The target was a DUF4145 domain-containing protein from unclassified Betaproteobacteria, possibly a single domain of it.

Target sequence: MRSAQNTGSRGVFGDMASLLKHLPHHQEPTALILLKGHLLVEELLRGYIDRKLPNPTAFKHDQFLFAKILMLCRALTPPNVKSWAFDAAKKLNDVRNEIAHELDSPKVKSKLENFISLVEQHAKKSVFPPKERGEARLYMAISDLHNELVHVLHAKES

Starting nanobody, numbered sequentially rather than by an antibody scheme: QVQLQESGGGLVQAGGSLRLSCAASGITVSNADIAWYRQTPGKQRERIAIIIGGLGIYYVDSVKGRFTISRDDAKNTMYLQMNSLIPEDTAVYYCNLQYSSEHRLRNFWGRGTQVTVSS

This is the structural model for those sequences.
């Protein structure tokens, strides 16, 4: 199916996709920013497994959730490769799971701050949005995590 | 295809000024968050200035008051004006555009331009 040019289901996806495309990323609801970020990180992790395993199709990673995929990525990474990214990815998953359980959980705010502050601590010489701009802080933290994972998960090939 | 091309780096005496430019093609600068990073050998890149659309402009303390990030939408170009340069500003400077599209967060990077500040 071509991405945008076939069938009746295109109309429904096109309308929703067009609406989401027009929202500024820092004005998106926190849950949407988090879910998009979690998906992007998951893609990097599963791609890493596919590159590192000699026979990746024998490992049915679609049967495993994020936490197990992350654990395998950690196990596939040499111990001398040091990075905060795996701990941050775990914290990102903790927030996503809390939101999936209960959107208004009081634990969401604390878990969100735990994730953001971990990333900010490891990039303390970089500028971040101010504390009162929580969605922008989350967006930047996800972007920084994504960039670190791209670096870490490709490090053995350089 | 998105391409970023930095210019304006070079050698300058302490106390001097440089203006870095980053010309973009294949993407409209006004639709992206724009940033300047710098990197010294063996260290992580540091985001020193950023314009976040709808929020504002932010600087790390070490450059605040000396550096100014800006953009010219008509020229599709972003800038970093660097004044009162000190030897600690010596680094490779990278422009960055971050663009959120449907299902993708995209980061685009320039190739970098060397700034060297001699005492």
């Amino acid at each position: 199916m071509r991405s945008a040019q076939n069938t009746g289901s295109r109309g429904v996806f096109g309308d929703m996709a067009s609406l989401l495309k027009h929202l500024p990323h820092h004005q998106e609801p926190t849950a949407l920013i988090l879910l998009k970020g979690h998906l992007l990180v998951e893609e990097l992790l599963r791609g890493y497994i596919d590159r590192k395993l000699p026979n990746p199709t024998a490992f049915k990673h679609d049967q495993f959730l994020f936490a197990k995929i992350l654990m395998l990525c950690r196990a596939l990474t040499p111990p001398n490769v040091k990075s905060w990214a795996f701990d941050a990815a775990k914290k990102l998953n903790d927030v996503r799971n809390e939101i999936a359980h209960e959107l208004d959980s009081p634990k969401v705010k604390s878990k969100l701050e735990n994730f953001i502050s971990l990333v900010e601590q490891h990039a303390k010489k970089s500028v971040f949005p101010p504390k009162e701009r929580g969605e922008a802080r989350l967006y930047m933290a996800i972007s920084d995590l994504h960039n670190e994972l791209v670096h870490v998960l490709h490090a053995k090939e350089s | 295809q998105v391409q970023l091309q930095e210019s304006g780096g070079g050698l300058v005496q302490a106390g001097g000024s440089l203006r870095l430019s980053c010309a973009a093609s294949g993407i409209t600068v006004s639709n992206a968050d724009i940033a300047w990073y710098r990197q010294t050998p063996g260290k992580q890149r540091e985001r020193i200035a950023i314009i976040i659309g709808g929020l504002g402009i932010y600087y790390v303390d070490s450059v605040k008051g000396r550096f100014t990030i800006s953009r010219d939408d008509a020229k599709n170009t972003m800038y970093l004006q660097m004044n009162s340069l000190i030897p600690e500003d010596t680094a490779v400077y990278y422009c960055n555009l971050q663009y959120s599209s449907e299902h993708r967060l995209r980061n685009f990077w320039g190739r970098g331009t060397q700034v060297t500040v001699s005492s």

All structures and effects on binding described here were computed by prediction, and none was measured at the bench.

## Design 1: I50W and Y59D

The pair I50W and Y59D, both in CDR2, was predicted to weaken binding greatly, and the model could not place the variant reliably. Binder Ile50 had rested against target Val127 and Met140, whereas Tyr59 only grazed Val127. Tryptophan may have been too bulky for that nonpolar patch, but the new aspartate could also have been responsible.

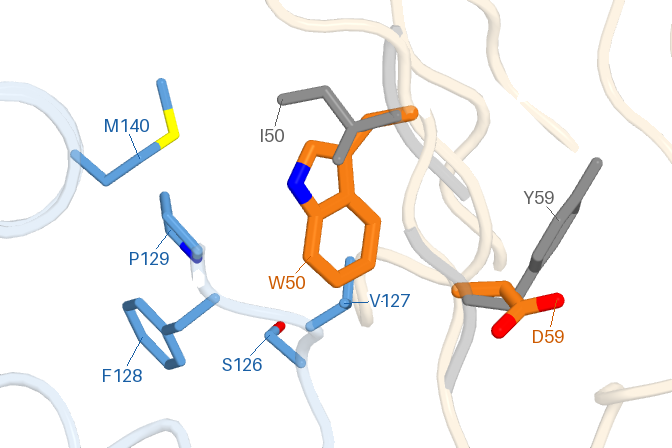
I50W and Y59D, laid onto the earlier pose near target Val127 and Met140, with old side chains gray, new ones orange and target residues blue. Each close-up shows one of several predicted models, with close polar atoms joined by dashes; the text counts only contacts that most of the models share.

## Design 2: Y59K

With Y59K alone, predicted binding was far weaker, and no dependable pose emerged. The marginal contact of binder Tyr59 with target Val127 did not explain so large a loss; the tyrosine may have supported the nanobody's own structure.

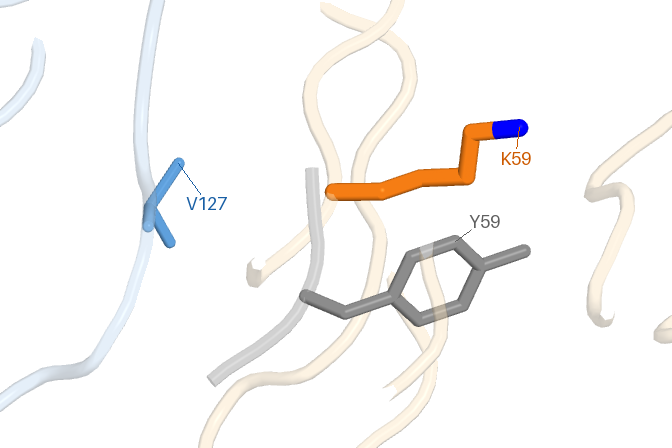
Y59K beside target Val127.

## Design 3: D33H, Y58L and L105R

Combining D33H (CDR1), Y58L (CDR2) and L105R (CDR3) put the design far behind in the prediction, with its placement uncertain. Binder Asp33 had only brushed target Tyr139, but Tyr58 had lain against target Pro130, and Leu105 against Leu40, Tyr139 and Ser143. Removing a ring from the proline and introducing a charge at a largely nonpolar site were both plausible costs.

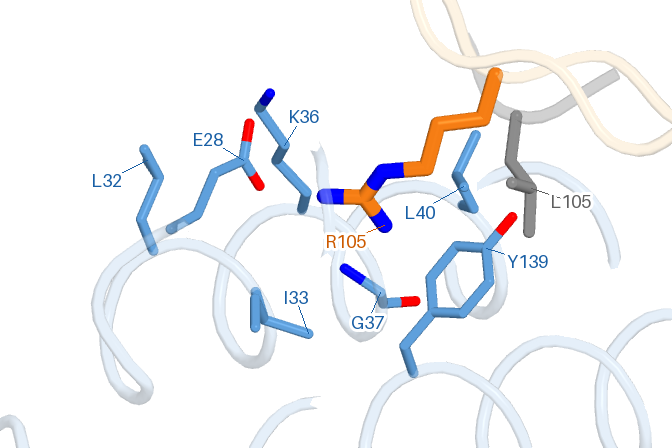
L105R, laid onto the earlier pose near target Lys36, Leu40 and Tyr139.

## Design 4: L55K and Q98I

L55K and Q98I together were expected to hurt binding severely, leaving no trustworthy pose. In CDR2, Leu55 had leaned on target Arg133, which a lysine might repel. In CDR3, Gln98 had contacted target Tyr139 and hydrogen-bonded to Ser143, a bond that an isoleucine side chain cannot make.

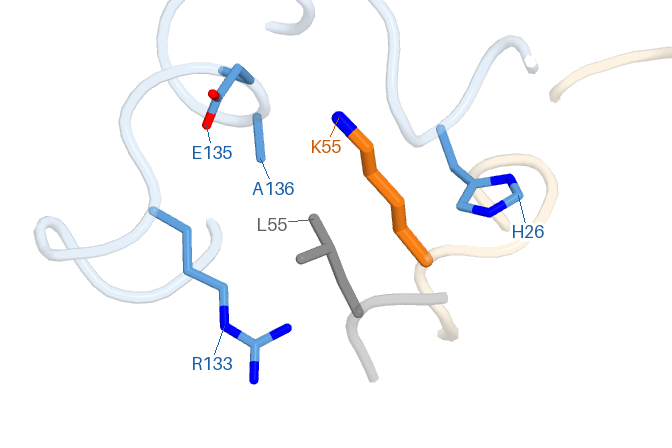
L55K near target Arg133, Glu135 and Ala136.

## Design 5: I52V, L55K and Y59F

The CDR2 set I52V, L55K and Y59F scored far below the starting design, still the incumbent, and its predicted position was unresolved. Valine shortened the side chain that had met target Pro129, lysine again replaced the leucine beside target Arg133, and binder position 59 lost its hydroxyl. Their separate effects could not be distinguished.

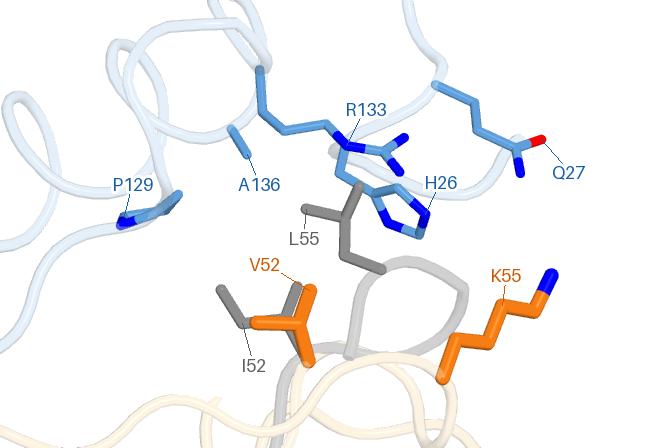
L55K and I52V, laid onto the earlier pose near target Pro129 and Arg133.

## Design 6: D33P

D33P was predicted to strengthen binding greatly. Where the CDR1 aspartate had scarcely reached target Tyr139, proline packed against it, plausibly because a compact, uncharged ring suited the aromatic surface. The nanobody also moved, bringing its framework Arg47 against target Met140 and letting its Asn107 hydrogen-bond to target Asn147. This design became the incumbent.

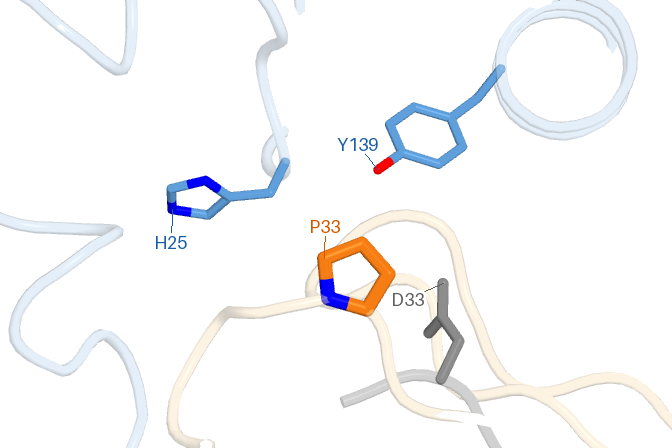
D33P with target His25 and Tyr139.

## Design 7: L105K

L105K came out far behind the incumbent in the prediction and could not be docked with confidence. Binder Leu105 now lay against target His146. As with the earlier arginine, a long, charged side chain probably made a poor replacement for nonpolar packing, and here the substitution stood alone.

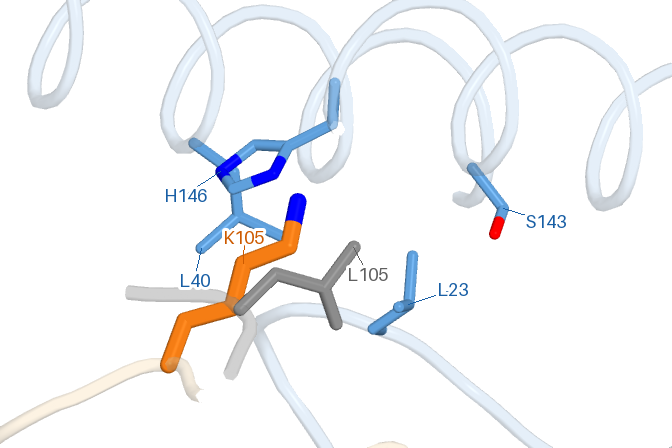
L105K, laid onto the earlier pose near target Leu40, Ser143 and His146.

## Design 8: Q98E

Q98E left predicted binding essentially unchanged. Glutamate kept the hydrogen bonds to target Tyr139 and Ser143 and added packing on Tyr139, suggesting that an acceptor of this length sufficed. Elsewhere, binder Ile50 lost target Val127 and Met140, and binder Arg47 also lost Met140. Gln98 was retained.

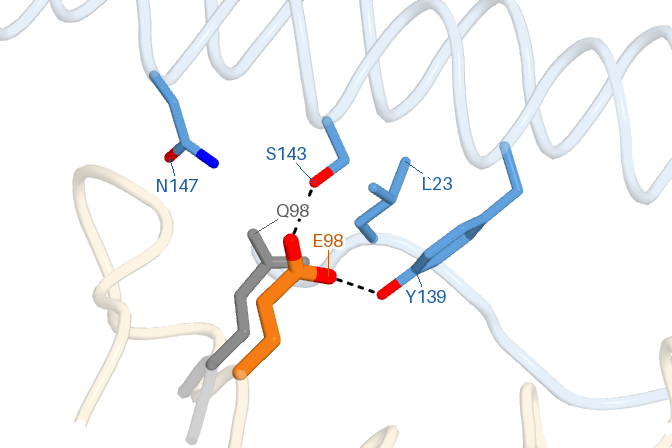
Q98E among target Tyr139, Ser143 and Asn147.

## Design 9: G53P and H103R

With G53P and H103R, predicted binding was stronger. In CDR3, His103 had only skimmed target Leu40 and Glu43; the longer, positive arginine packed on Glu43 and formed a salt bridge with it. In CDR2, Pro53 made no persistent contact, whereas glycine had grazed target His25, although proline may have stiffened the loop. In the shifted pose, binder Arg47 gained a backbone hydrogen bond with target Val127, while Ile50 lost contact with that valine. Neither substitution could be credited alone, and both passed into the new incumbent.

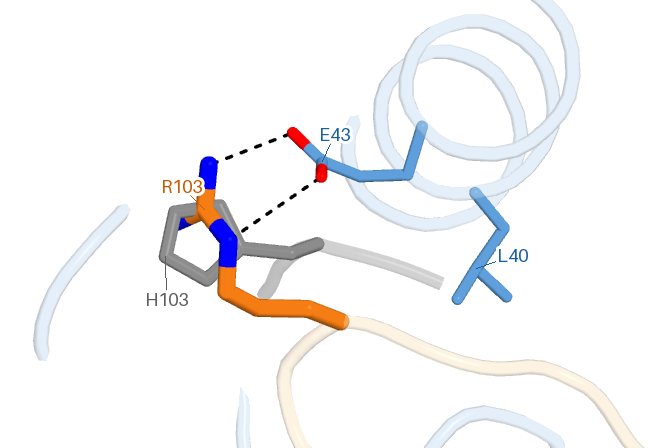
H103R beside target Leu40 and Glu43.

## Design 10: P33W and L105N

P33W with L105N was predicted to weaken binding sharply. Binder Trp33 reached beyond target Tyr139 to His26, Ala136 and Met140, while Asn105 exchanged leucine's packing on target Leu40 and His146 for contact with Tyr139 and a hydrogen bond to His25. The displaced nanobody gained other contacts too, but its Ile50 and Ile52 both left target Met140, and Ile52 also left Tyr139. The new interactions apparently did not repay the lost nonpolar packing.

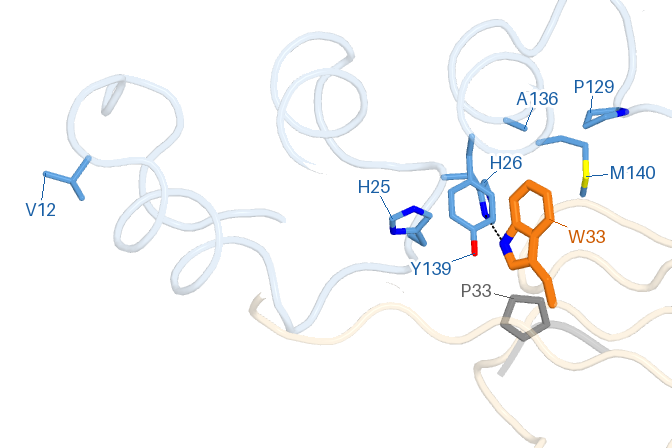
P33W near target His26, Ala136, Tyr139 and Met140.

## Design 11: R104V

R104V scored about level with the incumbent in the prediction and was not kept. Binder Arg104 had formed a salt bridge with target Glu43 in the starting design, but by now it merely brushed Leu40, as did valine. Its charge seemed dispensable in this pose.

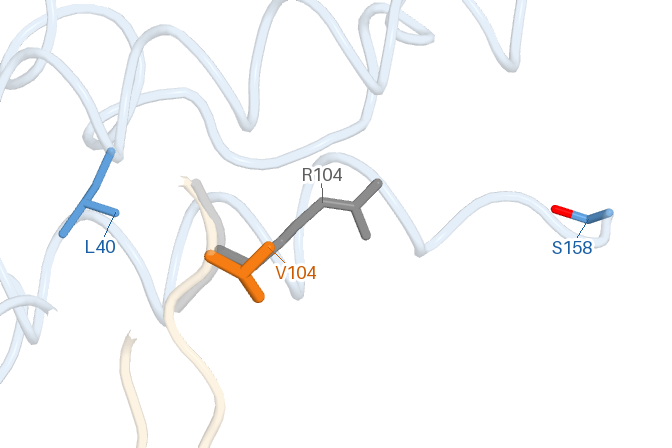
R104V with target Leu40 and Ser158.

## Design 12: I52L and Y58K

I52L and Y58K gave much weaker predicted binding and no settled pose. Binder Ile52 had sat against target Tyr139 and Met140, and Tyr58 had spread across target Pro129, Pro130, Arg133 and Ala136, also hydrogen-bonding to Arg133. Lysine probably could not replace that broad ring and might have repelled the arginine, though leucine's different branching may also have mattered.

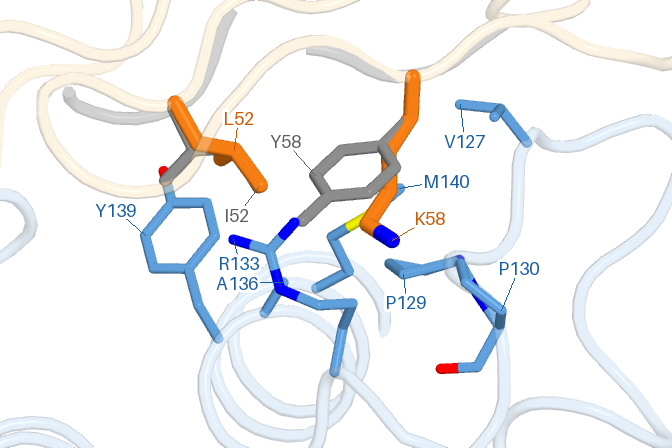
Y58K and I52L, laid onto the earlier pose near target Pro129, Pro130, Arg133 and Met140.

## Design 13: Y99D, R104S and R106L

The CDR3 substitutions Y99D, R104S and R106L fell far behind in the prediction. Binder position 99 had no lasting contact before or after, Ser104 grazed target Leu40 and His146, and Leu106 just reached target Arg2. These slight contacts did not explain the loss. The pose moved, perhaps because the loop's shape or its more negative charge mattered.

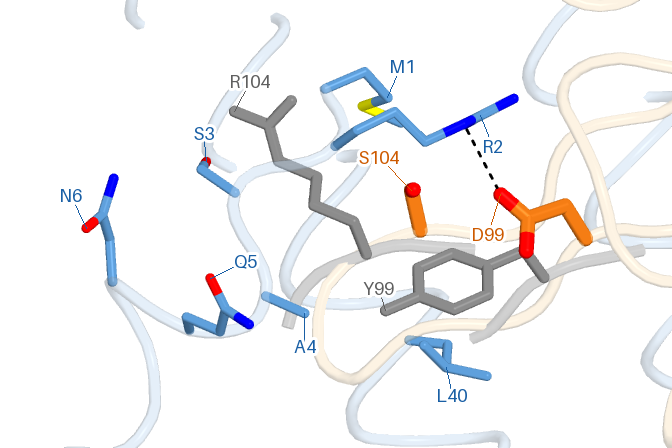
R104S and Y99D with target Leu40 and the N-terminal residues Met1 to Asn6.

## Design 14: S101G

S101G was expected to hurt binding. Serine and glycine both hydrogen-bonded to target Lys36 through the binder's backbone, so the contacts offered no explanation. The pose shifted, and glycine may have loosened CDR3 in this sequence context.

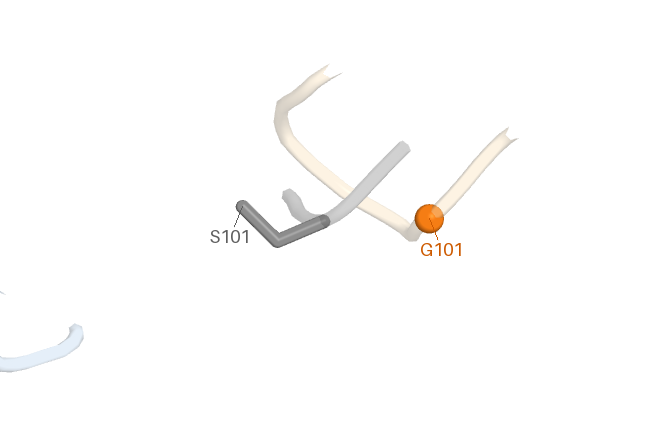
S101G, with no target residue close enough to be drawn.

## Design 15: G26S and Y58F

G26S and Y58F together scored below the incumbent in the prediction. Position 26, in CDR1, made no stable contact either way. Binder Phe58 preserved tyrosine's packing and added target Met140 but, lacking the hydroxyl, lost the hydrogen bond to Arg133. As the pose changed, binder Leu55 reached target Ile33, and Arg47 lost its backbone pairing with target Val127. Either missing bond, or the serine, could have contributed.

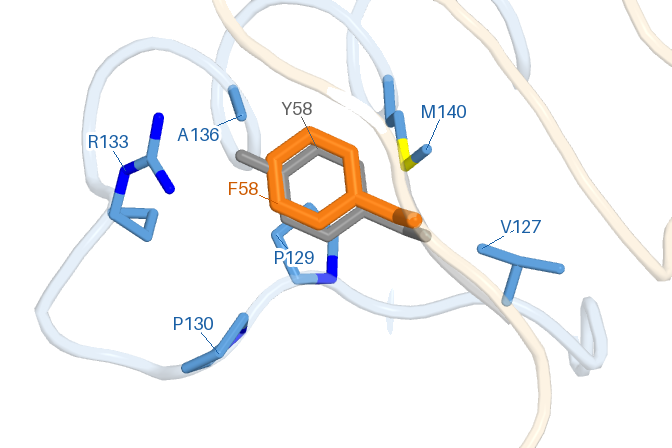
Y58F among target Pro129, Pro130, Arg133, Ala136 and Met140.

## Design 16: P53F, S101W and R104Q

After P53F, S101W and R104Q, predicted binding was far weaker. Binder Phe53 found new packing on target Ala17 and Lys21, but Trp101 lost the backbone bond to target Lys36 and only skimmed Thr7 and Arg10. Gln104 grazed target Leu40 as arginine had. The two large rings may have forced the accompanying shift in pose.

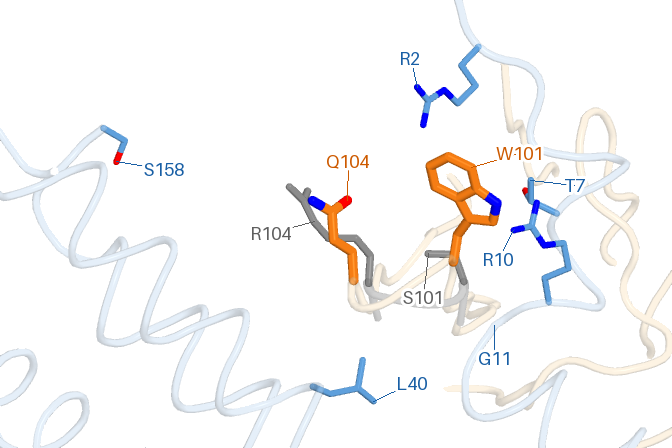
S101W and R104Q near target Thr7, Arg10 and Leu40.

## Design 17: L55F

L55F was predicted to weaken binding. Phenylalanine kept leucine's backbone hydrogen bond to target Arg133 and its packing on Glu135 and Ala136, and added Tyr139. Binder Arg47 also gained a backbone hydrogen bond to target Ser126. These gains did not account for the outcome, although the altered pose suggested that the ring fitted less comfortably.

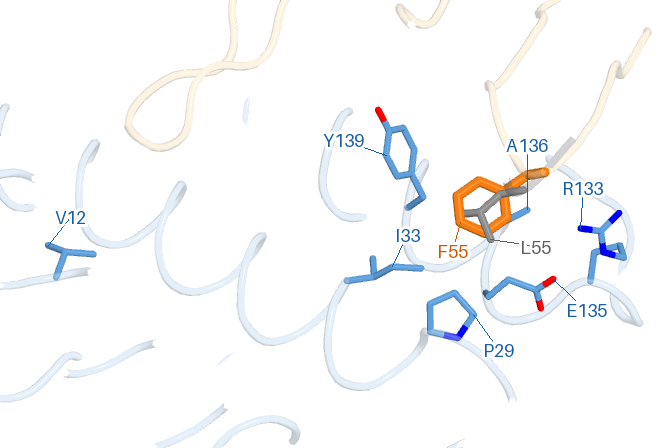
L55F near target Arg133, Glu135, Ala136 and Tyr139.

## Design 18: S100V, S101G and R106Q

S100V, S101G and R106Q, all in CDR3, came out ahead in the prediction and were kept. Val100 added a light touch on target Tyr139 to serine's marginal contacts with Lys36 and Leu40. Gly101 retained the backbone bond to Lys36, and position 106 still had no regular partner. The pose shifted, and binder Tyr58 lost its hydrogen bond to target Arg133. Contacts explained little of the gain, but since S101G alone had been unfavorable, one or both accompanying substitutions presumably compensated, perhaps by reshaping the loop.

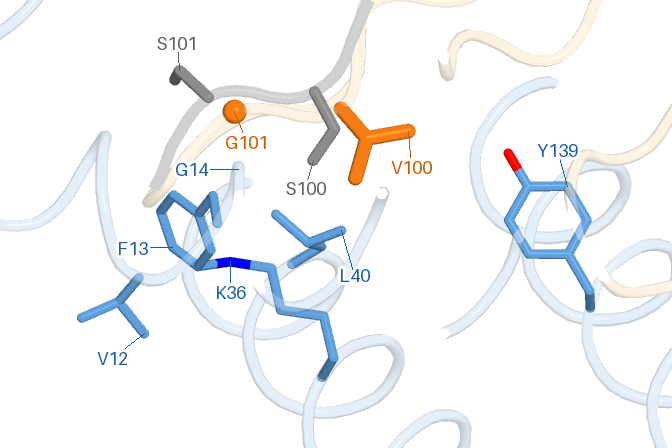
S100V and S101G near target Lys36, Leu40 and Tyr139.

## The resulting design and the target's preferences

Design 18 was the best overall, carrying D33P, G53P, S100V, S101G, H103R and R106Q. Its interface was modelled with confidence, and its predicted binding was far stronger than at the start.

Final sequence: QVQLQESGGGLVQAGGSLRLSCAASGITVSNAPIAWYRQTPGKQRERIAIIIPGLGIYYVDSVKGRFTISRDDAKNTMYLQMNSLIPEDTAVYYCNLQYVGERRLQNFWGRGTQVTVSS

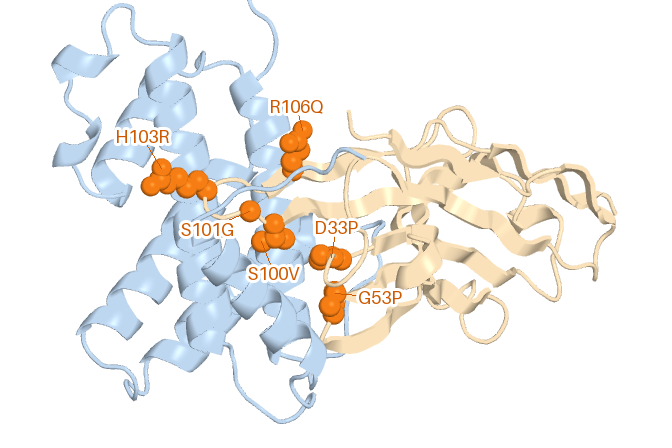
The whole final complex, with the target pale blue, the binder pale orange and side chains that differ from the start as orange spheres.

The predictions favored moderately sized nonpolar side chains around target Tyr139 and Met140, supplied by binder Pro33, Ile50, Ile52 and Leu55. They also favored tyrosine at binder position 58, covering target Pro129 and Pro130, and leucine at 105, against target Leu40 and His146. In the framework, Val60 met target Val127, while Arg47 bonded to that valine's backbone and formed a salt bridge with target Asp144.

Among the other polar contacts, binder position 98 accepted glutamine or glutamate for hydrogen bonds to target Tyr139 and Ser143. Binder Asn107 bonded to target Asn147, and the backbone of Gly101 and Glu102 held target Lys36. Arg103 lay against target Glu43, although the final model showed packing without the earlier salt bridge.

The predictions disfavored lysine at binder positions 59 and 105 and phenylalanine at 55. On the less direct evidence of combined substitutions, they also argued against large aromatics at 33, 50, 53 and 101, lysine at 55 or 58, and other polar replacements for Leu105. Extra contacts gained through bulk were repeatedly accompanied by weaker predicted binding, whereas the largest single gain came from a compact proline against target Tyr139.